# Tuning a nanobody against a DUF3194 domain-containing protein

The nanobody covers a patch of the DUF3194 domain-containing protein where helical residues meet a short loop and a β-strand. The surface mixes charged, polar and hydrophobic side chains.

Target: MPTDETVVETAAEAAQEFVFSRLRRSDVDDLDVTVTFEDGVLTVDVYVLAPDVDEDVETIADDAALTAQSAVDDLFSE

Starting nanobody: QVQLVESGGGLVQVGGSLRLSCVVSGSSIGINDVGWYRQAPGKRREMVADILGSGSLDYAGSVKGRFTISRDNAKKTSYLQMNNVKPEDTGVYYCRLIQGRIYWGQGTQVTVSS

This is the structural model for those sequences.
Amino acid sequence: MPTDETVVETAAEAAQEFVFSRLRRSDVDDLDVTVTFEDGVLTVDVYVLAPDVDEDVETIADDAALTAQSAVDDLFSE
Amino acid sequence: QVQLVESGGGLVQVGGSLRLSCVVSGSSIGINDVGWYRQAPGKRREMVADILGSGSLDYAGSVKGRFTISRDNAKKTSYLQMNNVKPEDTGVYYCRLIQGRIYWGQGTQVTVSS
Repeated sequence: MPTDETVVETAAEAAQEFVFSRLRRSDVDDLDVTVTFEDGVLTVDVYVLAPDVDEDVETIADDAALTAQSAVDDLFSE
Repeated sequence: QVQLVESGGGLVQVGGSLRLSCVVSGSSIGINDVGWYRQAPGKRREMVADILGSGSLDYAGSVKGRFTISRDNAKKTSYLQMNNVKPEDTGVYYCRLIQGRIYWGQGTQVTVSS
């Protein structure tokens, strides 16, 4: 059984990794990956500020949160 | 909370060496996604060297072969070893940590003199 700490770290790492798979670190002015895991419920919120990029930053942030959810689901799978 | 403090800056002669340090406090986990950036007066801040989350290293072309980034997670410290420095290396050097948020140090001045 993964610990709460492992779940939070896995989610946060996955979200951050996804953001930087789509955006260069030098183009991102601000990042906020907030993860809570309480009573078996995972909440992932991702905020990205990258005003000079052509990419859809809001979609990237939403997809990062979904990716984090998938990474945690994989952590619990058989 | 999370704070980054750079040190080791100063005056160095062309062709010389300097080692910068960035000490991270207020974090309980390793400094896995850490980098060094620099800014000369009137220029944009530019990446110098990054340790990516994967552990891979990334260097600006202008410093490749001369600078080495490293880290010591026991001390929560990142290092930038600057060898064979050139006048264009003059600037303020900033440590950058990415750990769910982006954290910057206040910078340390490096001045390369002939």

Numbering runs sequentially along each chain rather than following an antibody scheme. The target offers Gln16, Phe20, Arg25 and Ser26 in helices, Val28 in the loop, and Asp29 through Val33 in the strand. The nanobody meets them mainly with its third binding loop, CDR3, helped by CDR1, CDR2 and the framework.

All structures and binding effects here come from calculation, not experiment. Each step swaps nanobody residues in the current lead, initially the starting design, and is judged against that lead.

## Step 1: Positions 96 and 100

Swapping arginine 96 to alanine and glycine 100 to threonine, both in CDR3, is computed to be strongly unfavorable. Ala96 gives up arginine's hydrogen bonds to the target backbone at Arg25 and Val28. Thr100 keeps the backbone bond to target Val33, but both it and binder Ile98 lose theirs to Gln16. New contacts from framework Arg44 apparently cannot compensate.

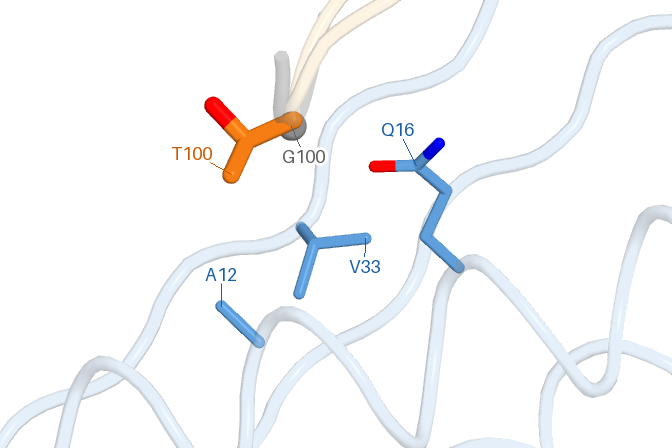
Glycine 100 (old side chain, gray) to threonine (new, orange), with target Ala12, Gln16 and Val33 in blue. Dashes in these pictures mark polar contacts in a single prediction; only those that persist from model to model count as bonds in the text.

## Step 2: Positions 29 and 102

Changing isoleucine 29 to lysine in CDR1 and isoleucine 102 to tyrosine in CDR3 gives a poorer predicted binder. Position 29 only grazes target Glu9 either way. Ile102 rests on target Val28, Asp30 and Leu31; tyrosine leaves Asp30, reaches Phe20 and adds hydrogen bonds to the target backbone. These gains leave the decline unexplained.

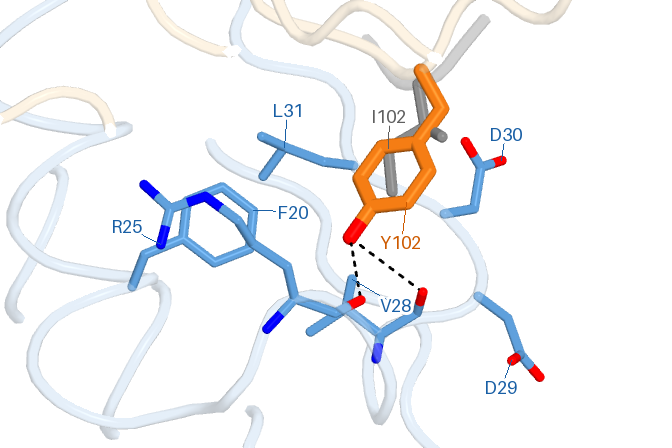
Isoleucine 102 to tyrosine, near target Phe20, Arg25, Val28 and Leu31.

## Step 3: Positions 99 and 100

The calculation strongly disfavors glutamine 99 to leucine with glycine 100 to proline. Leu99 loses a faint contact with target Gln16. Proline, which has no backbone NH, sits against target Ala12 without glycine's bonds to Gln16 and Val33. Binder Ile98 also loses its Gln16 bond, though new backbone bonds form with target Asp29 and Leu31.

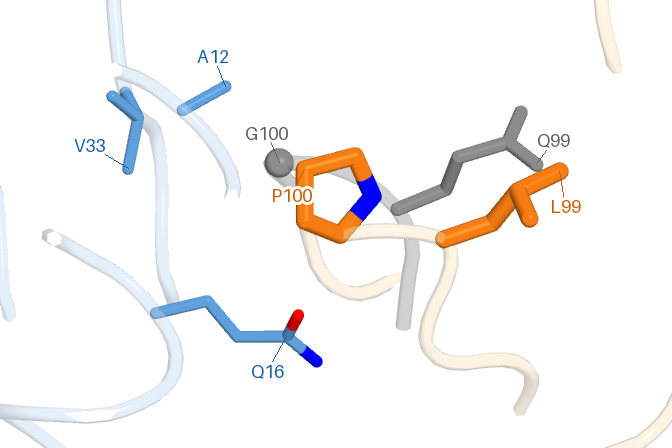
Glutamine 99 to leucine and glycine 100 to proline, near target Ala12, Gln16 and Val33.

## Step 4: Position 102

Isoleucine 102 to proline makes a far poorer predicted binder, with no reliable docking arrangement. Proline's short, rigid ring probably cannot reproduce isoleucine's fit against the target's loop and strand.

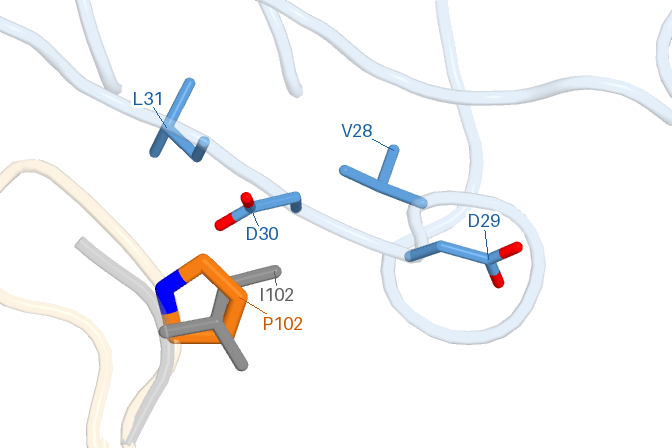
Isoleucine 102 to proline, laid onto the lead's pose beside target Val28 through Leu31.

## Step 5: Positions 96 and 100

Arginine 96 to leucine plus glycine 100 to isoleucine is computed to be highly unfavorable, and the complex becomes uncertain. Leucine's side chain cannot donate arginine's hydrogen bonds, while isoleucine may strain a backbone that bonds to target Gln16 and Val33. Either could be responsible.

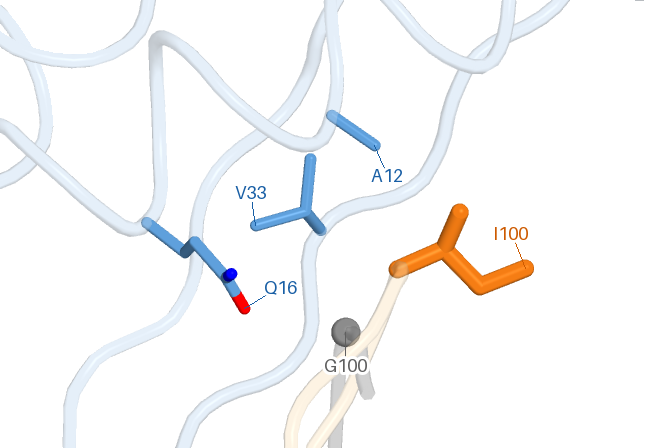
Glycine 100 to isoleucine, near target Ala12, Gln16 and Val33.

## Step 6: Position 33

Aspartate 33 to glutamate, in CDR1, is disfavored by the calculation. Asp33 both nestles against target Arg25 and forms a salt bridge with it. Glutamate keeps only the bridge, suggesting that its extra methylene spoils the close fit.

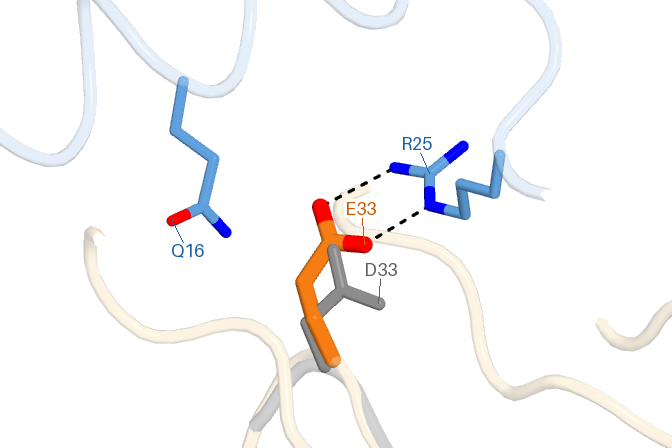
Aspartate 33 to glutamate, near target Gln16 and Arg25.

## Step 7: Position 33

Swapping aspartate 33 to asparagine yields a much poorer predicted binder. The size is similar, but a neutral hydrogen bond replaces the salt bridge and packing with target Arg25. Charge appears to matter more here than length.

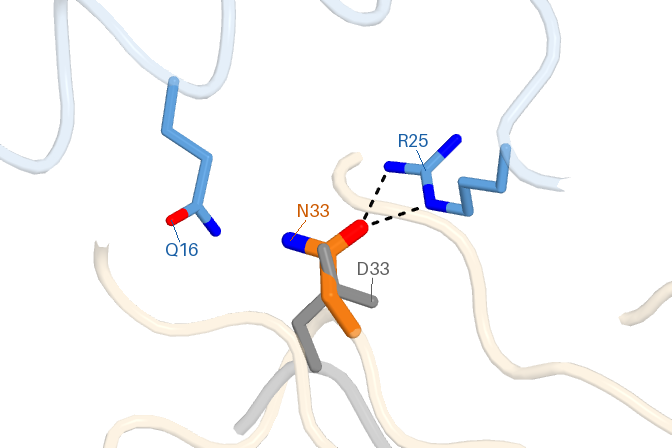
Aspartate 33 to asparagine, near target Gln16 and Arg25.

## Step 8: Position 98

Isoleucine 98 to aspartate, in CDR3, is heavily disfavored by the calculation, which finds no dependable placement. Ile98 lies against target Gln16, Phe20 and Arg25, and its backbone bonds to Gln16. Burying a carboxylate beside Phe20 is probably costly, even with an arginine nearby.

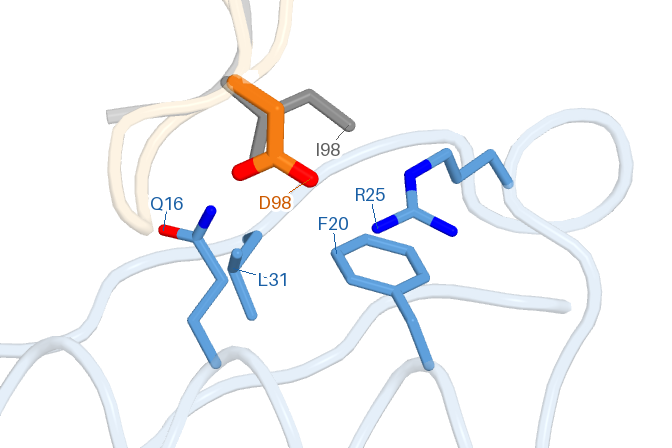
Isoleucine 98 to aspartate, laid onto the lead's pose beside target Gln16, Phe20, Arg25 and Leu31.

## Step 9: Position 102

Isoleucine 102 to leucine is computed to be favorable. Leucine retains the contacts with target Val28, Asp30 and Leu31 and adds Asp29. Moving the branch one carbon outward seems to fit the same hydrophobic volume more snugly along the strand. This variant becomes the current lead.

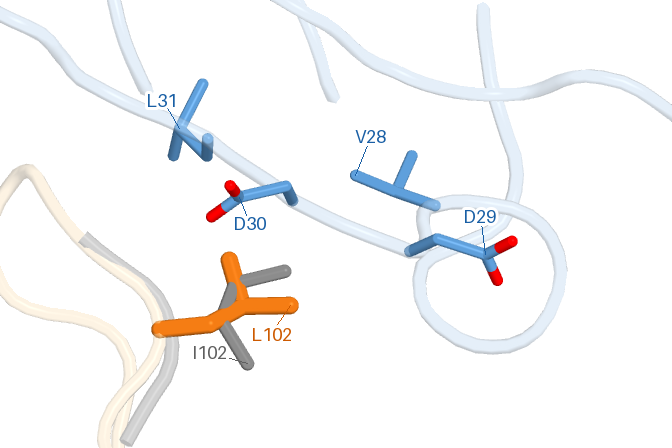
Isoleucine 102 to leucine, beside target Val28 through Leu31.

## Step 10: Positions 57 and 99

Leucine 57 to threonine in CDR2, together with glutamine 99 to histidine in CDR3, produces a better predicted binder. Position 57 has no persistent target contact before or after, and position 99 still only brushes target Gln16. The contacts explain neither the gain nor which swap supplies it. Both join Leu102 in the current lead.

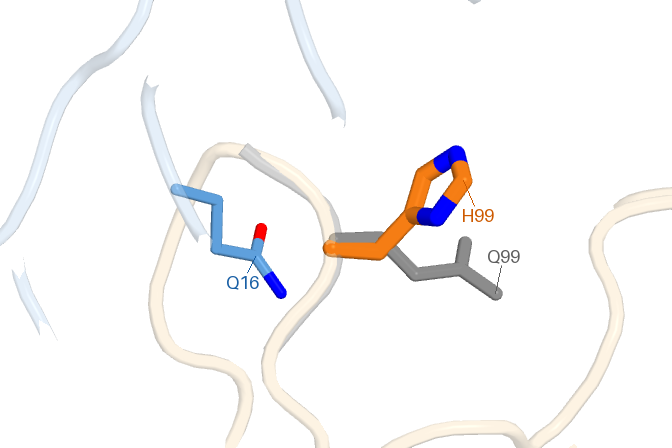
Glutamine 99 to histidine, near target Gln16.

## Step 11: Positions 33 and 100

Aspartate 33 to glutamine with glycine 100 to proline is computed to be very unfavorable, leaving the binding geometry unresolved. The pair removes both the charge facing target Arg25 and the flexible backbone beside target Val33, so their costs cannot be separated.

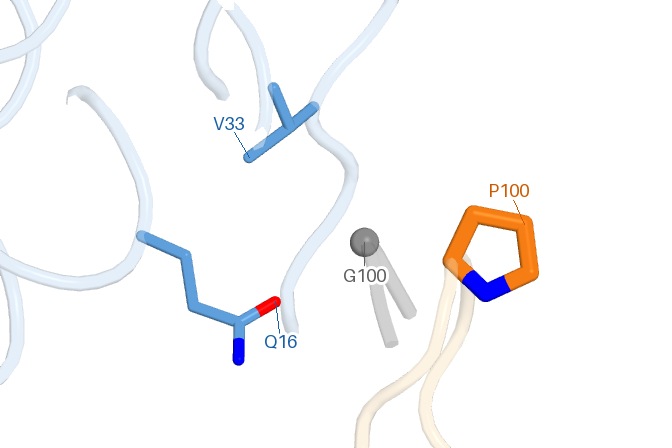
Glycine 100 to proline, laid onto the lead's pose beside target Gln16 and Val33.

## Step 12: Position 102

With leucine 102 to tryptophan, the design is a far poorer predicted binder and has no trustworthy docked structure. The indole is probably too bulky for leucine's place along target Val28 through Leu31.

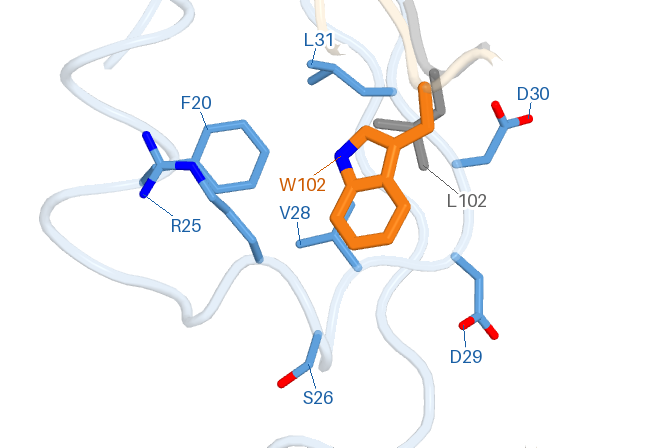
Leucine 102 to tryptophan, laid onto the lead's pose near target Phe20, Arg25 and Val28 through Leu31.

## Step 13: Positions 98 and 102

Exchanging isoleucine 98 to leucine and leucine 102 to isoleucine is strongly disfavored by the calculation. Leu98 still touches target Phe20 and Arg25 but loses its packing and backbone bond with Gln16. Ile102 gives up target Asp29, reversing step 9. Composition is unchanged, so the placement of each branch appears to matter.

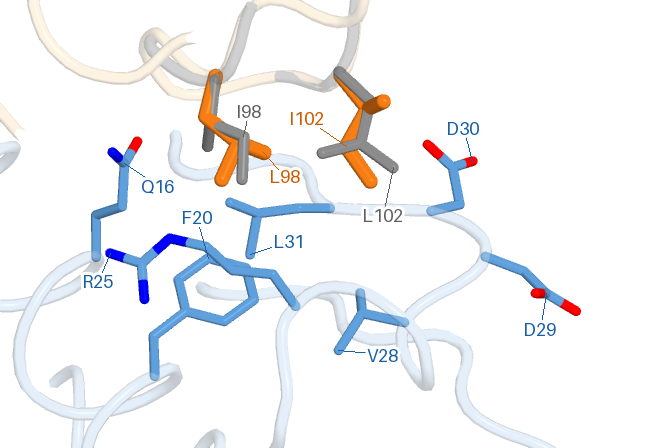
Isoleucine 98 to leucine and leucine 102 to isoleucine, near target Gln16, Phe20, Arg25 and Val28 through Leu31.

## Step 14: Position 50

Aspartate 50 to asparagine, in CDR2, is computed to be unfavorable. Both residues only skim target Arg25, but binder Leu52 stops resting on that arginine. The negative charge may help hold Arg25 in position.

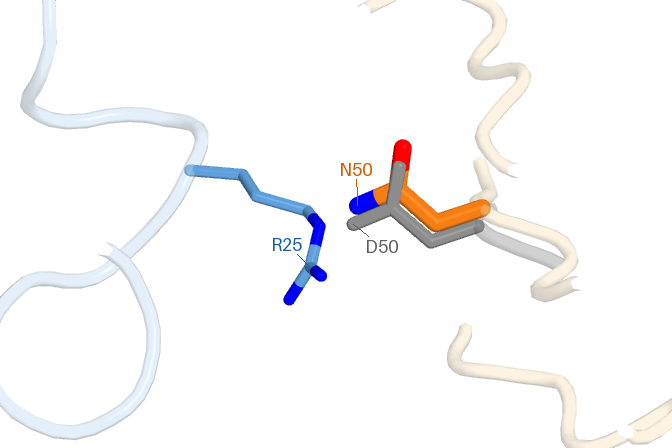
Aspartate 50 to asparagine, near target Arg25.

## Step 15: Position 30

Glycine 30 to serine, in CDR1, is computed to be roughly neutral. Neither residue makes lasting contact with the target, and the current lead keeps glycine.

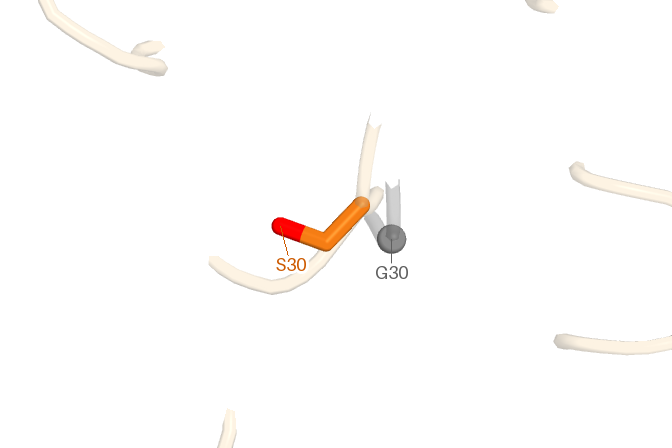
Glycine 30 to serine, with no target residue close enough to draw.

## Step 16: Positions 52 and 100

Combining leucine 52 to methionine in CDR2 with glycine 100 to proline gives a much poorer predicted binder, whose position on the target is uncertain. Methionine alters a side chain that leans on target Arg25. Proline at 100 recurs in large predicted losses and is the likelier cause, though it is never tested alone.

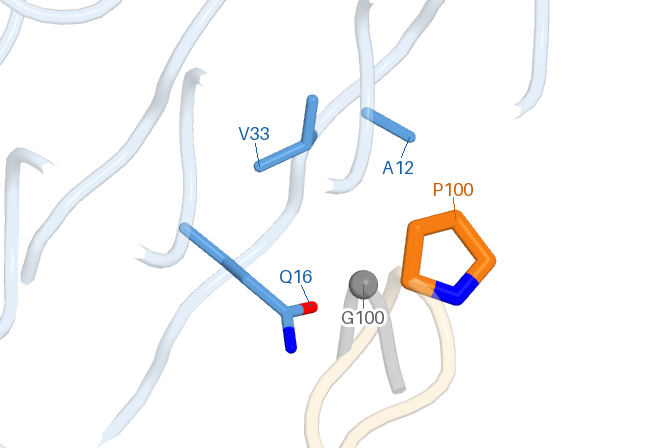
Glycine 100 to proline, near target Ala12, Gln16 and Val33.

## Step 17: Positions 99 and 102

The calculation disfavors histidine 99 to leucine with leucine 102 to methionine. Position 99 remains in marginal contact with target Gln16. Met102 keeps target Val28 and Asp30 and reaches Phe20, but leaves Asp29 and Leu31. Reduced strand contact may contribute, as may the loss of histidine.

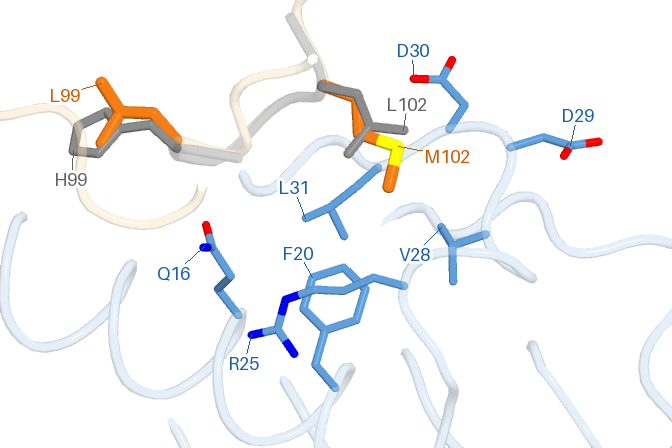
Histidine 99 to leucine and leucine 102 to methionine, near target Gln16, Phe20, Arg25 and Val28 through Leu31.

## What this target wants

The best design is the lead from step 10, carrying Thr57, His99 and Leu102. It is a better predicted binder than the start, with a confidently modelled interface.

Final nanobody: QVQLVESGGGLVQVGGSLRLSCVVSGSSIGINDVGWYRQAPGKRREMVADILGSGSTDYAGSVKGRFTISRDNAKKTSYLQMNNVKPEDTGVYYCRLIHGRLYWGQGTQVTVSS

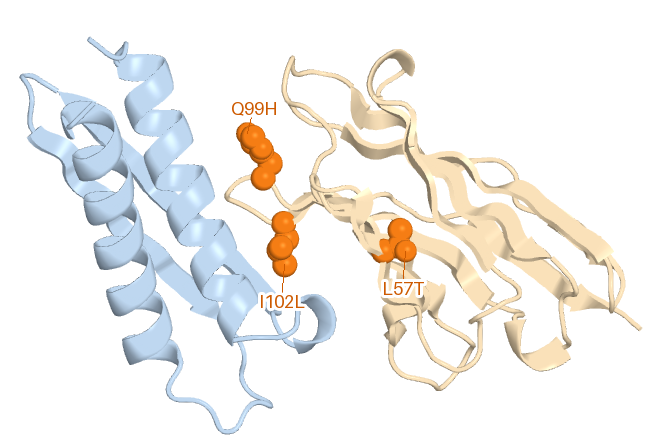
The final complex, with the target pale blue, the nanobody pale orange and the changed side chains as orange spheres.

Around target Arg25, the predictions favor a short, negatively charged aspartate at binder position 33, supported by Asp50 and the packing of Leu52. Along CDR3, they favor isoleucine at 98 against target Gln16 and Phe20, glycine at 100 for backbone bonds to Gln16 and Val33, and leucine at 102 along Val28 through Leu31. The case for glycine rests on paired swaps, as does that for Thr57 and His99.

Binder Tyr37 and Arg101 complete the interface against target Ser26 and Asp32, respectively, although Arg101's original salt bridge is absent from the final model. Binder Arg96 is ambiguous: both pairs that replace it are strongly disfavored, yet it ends up near the like charge of target Arg25 without its original hydrogen bonds.

The predictions argue against neutralizing either aspartate near target Arg25, lengthening Asp33, putting an acid at 98, crowding or stiffening position 100, and placing proline or a large aromatic ring at 102.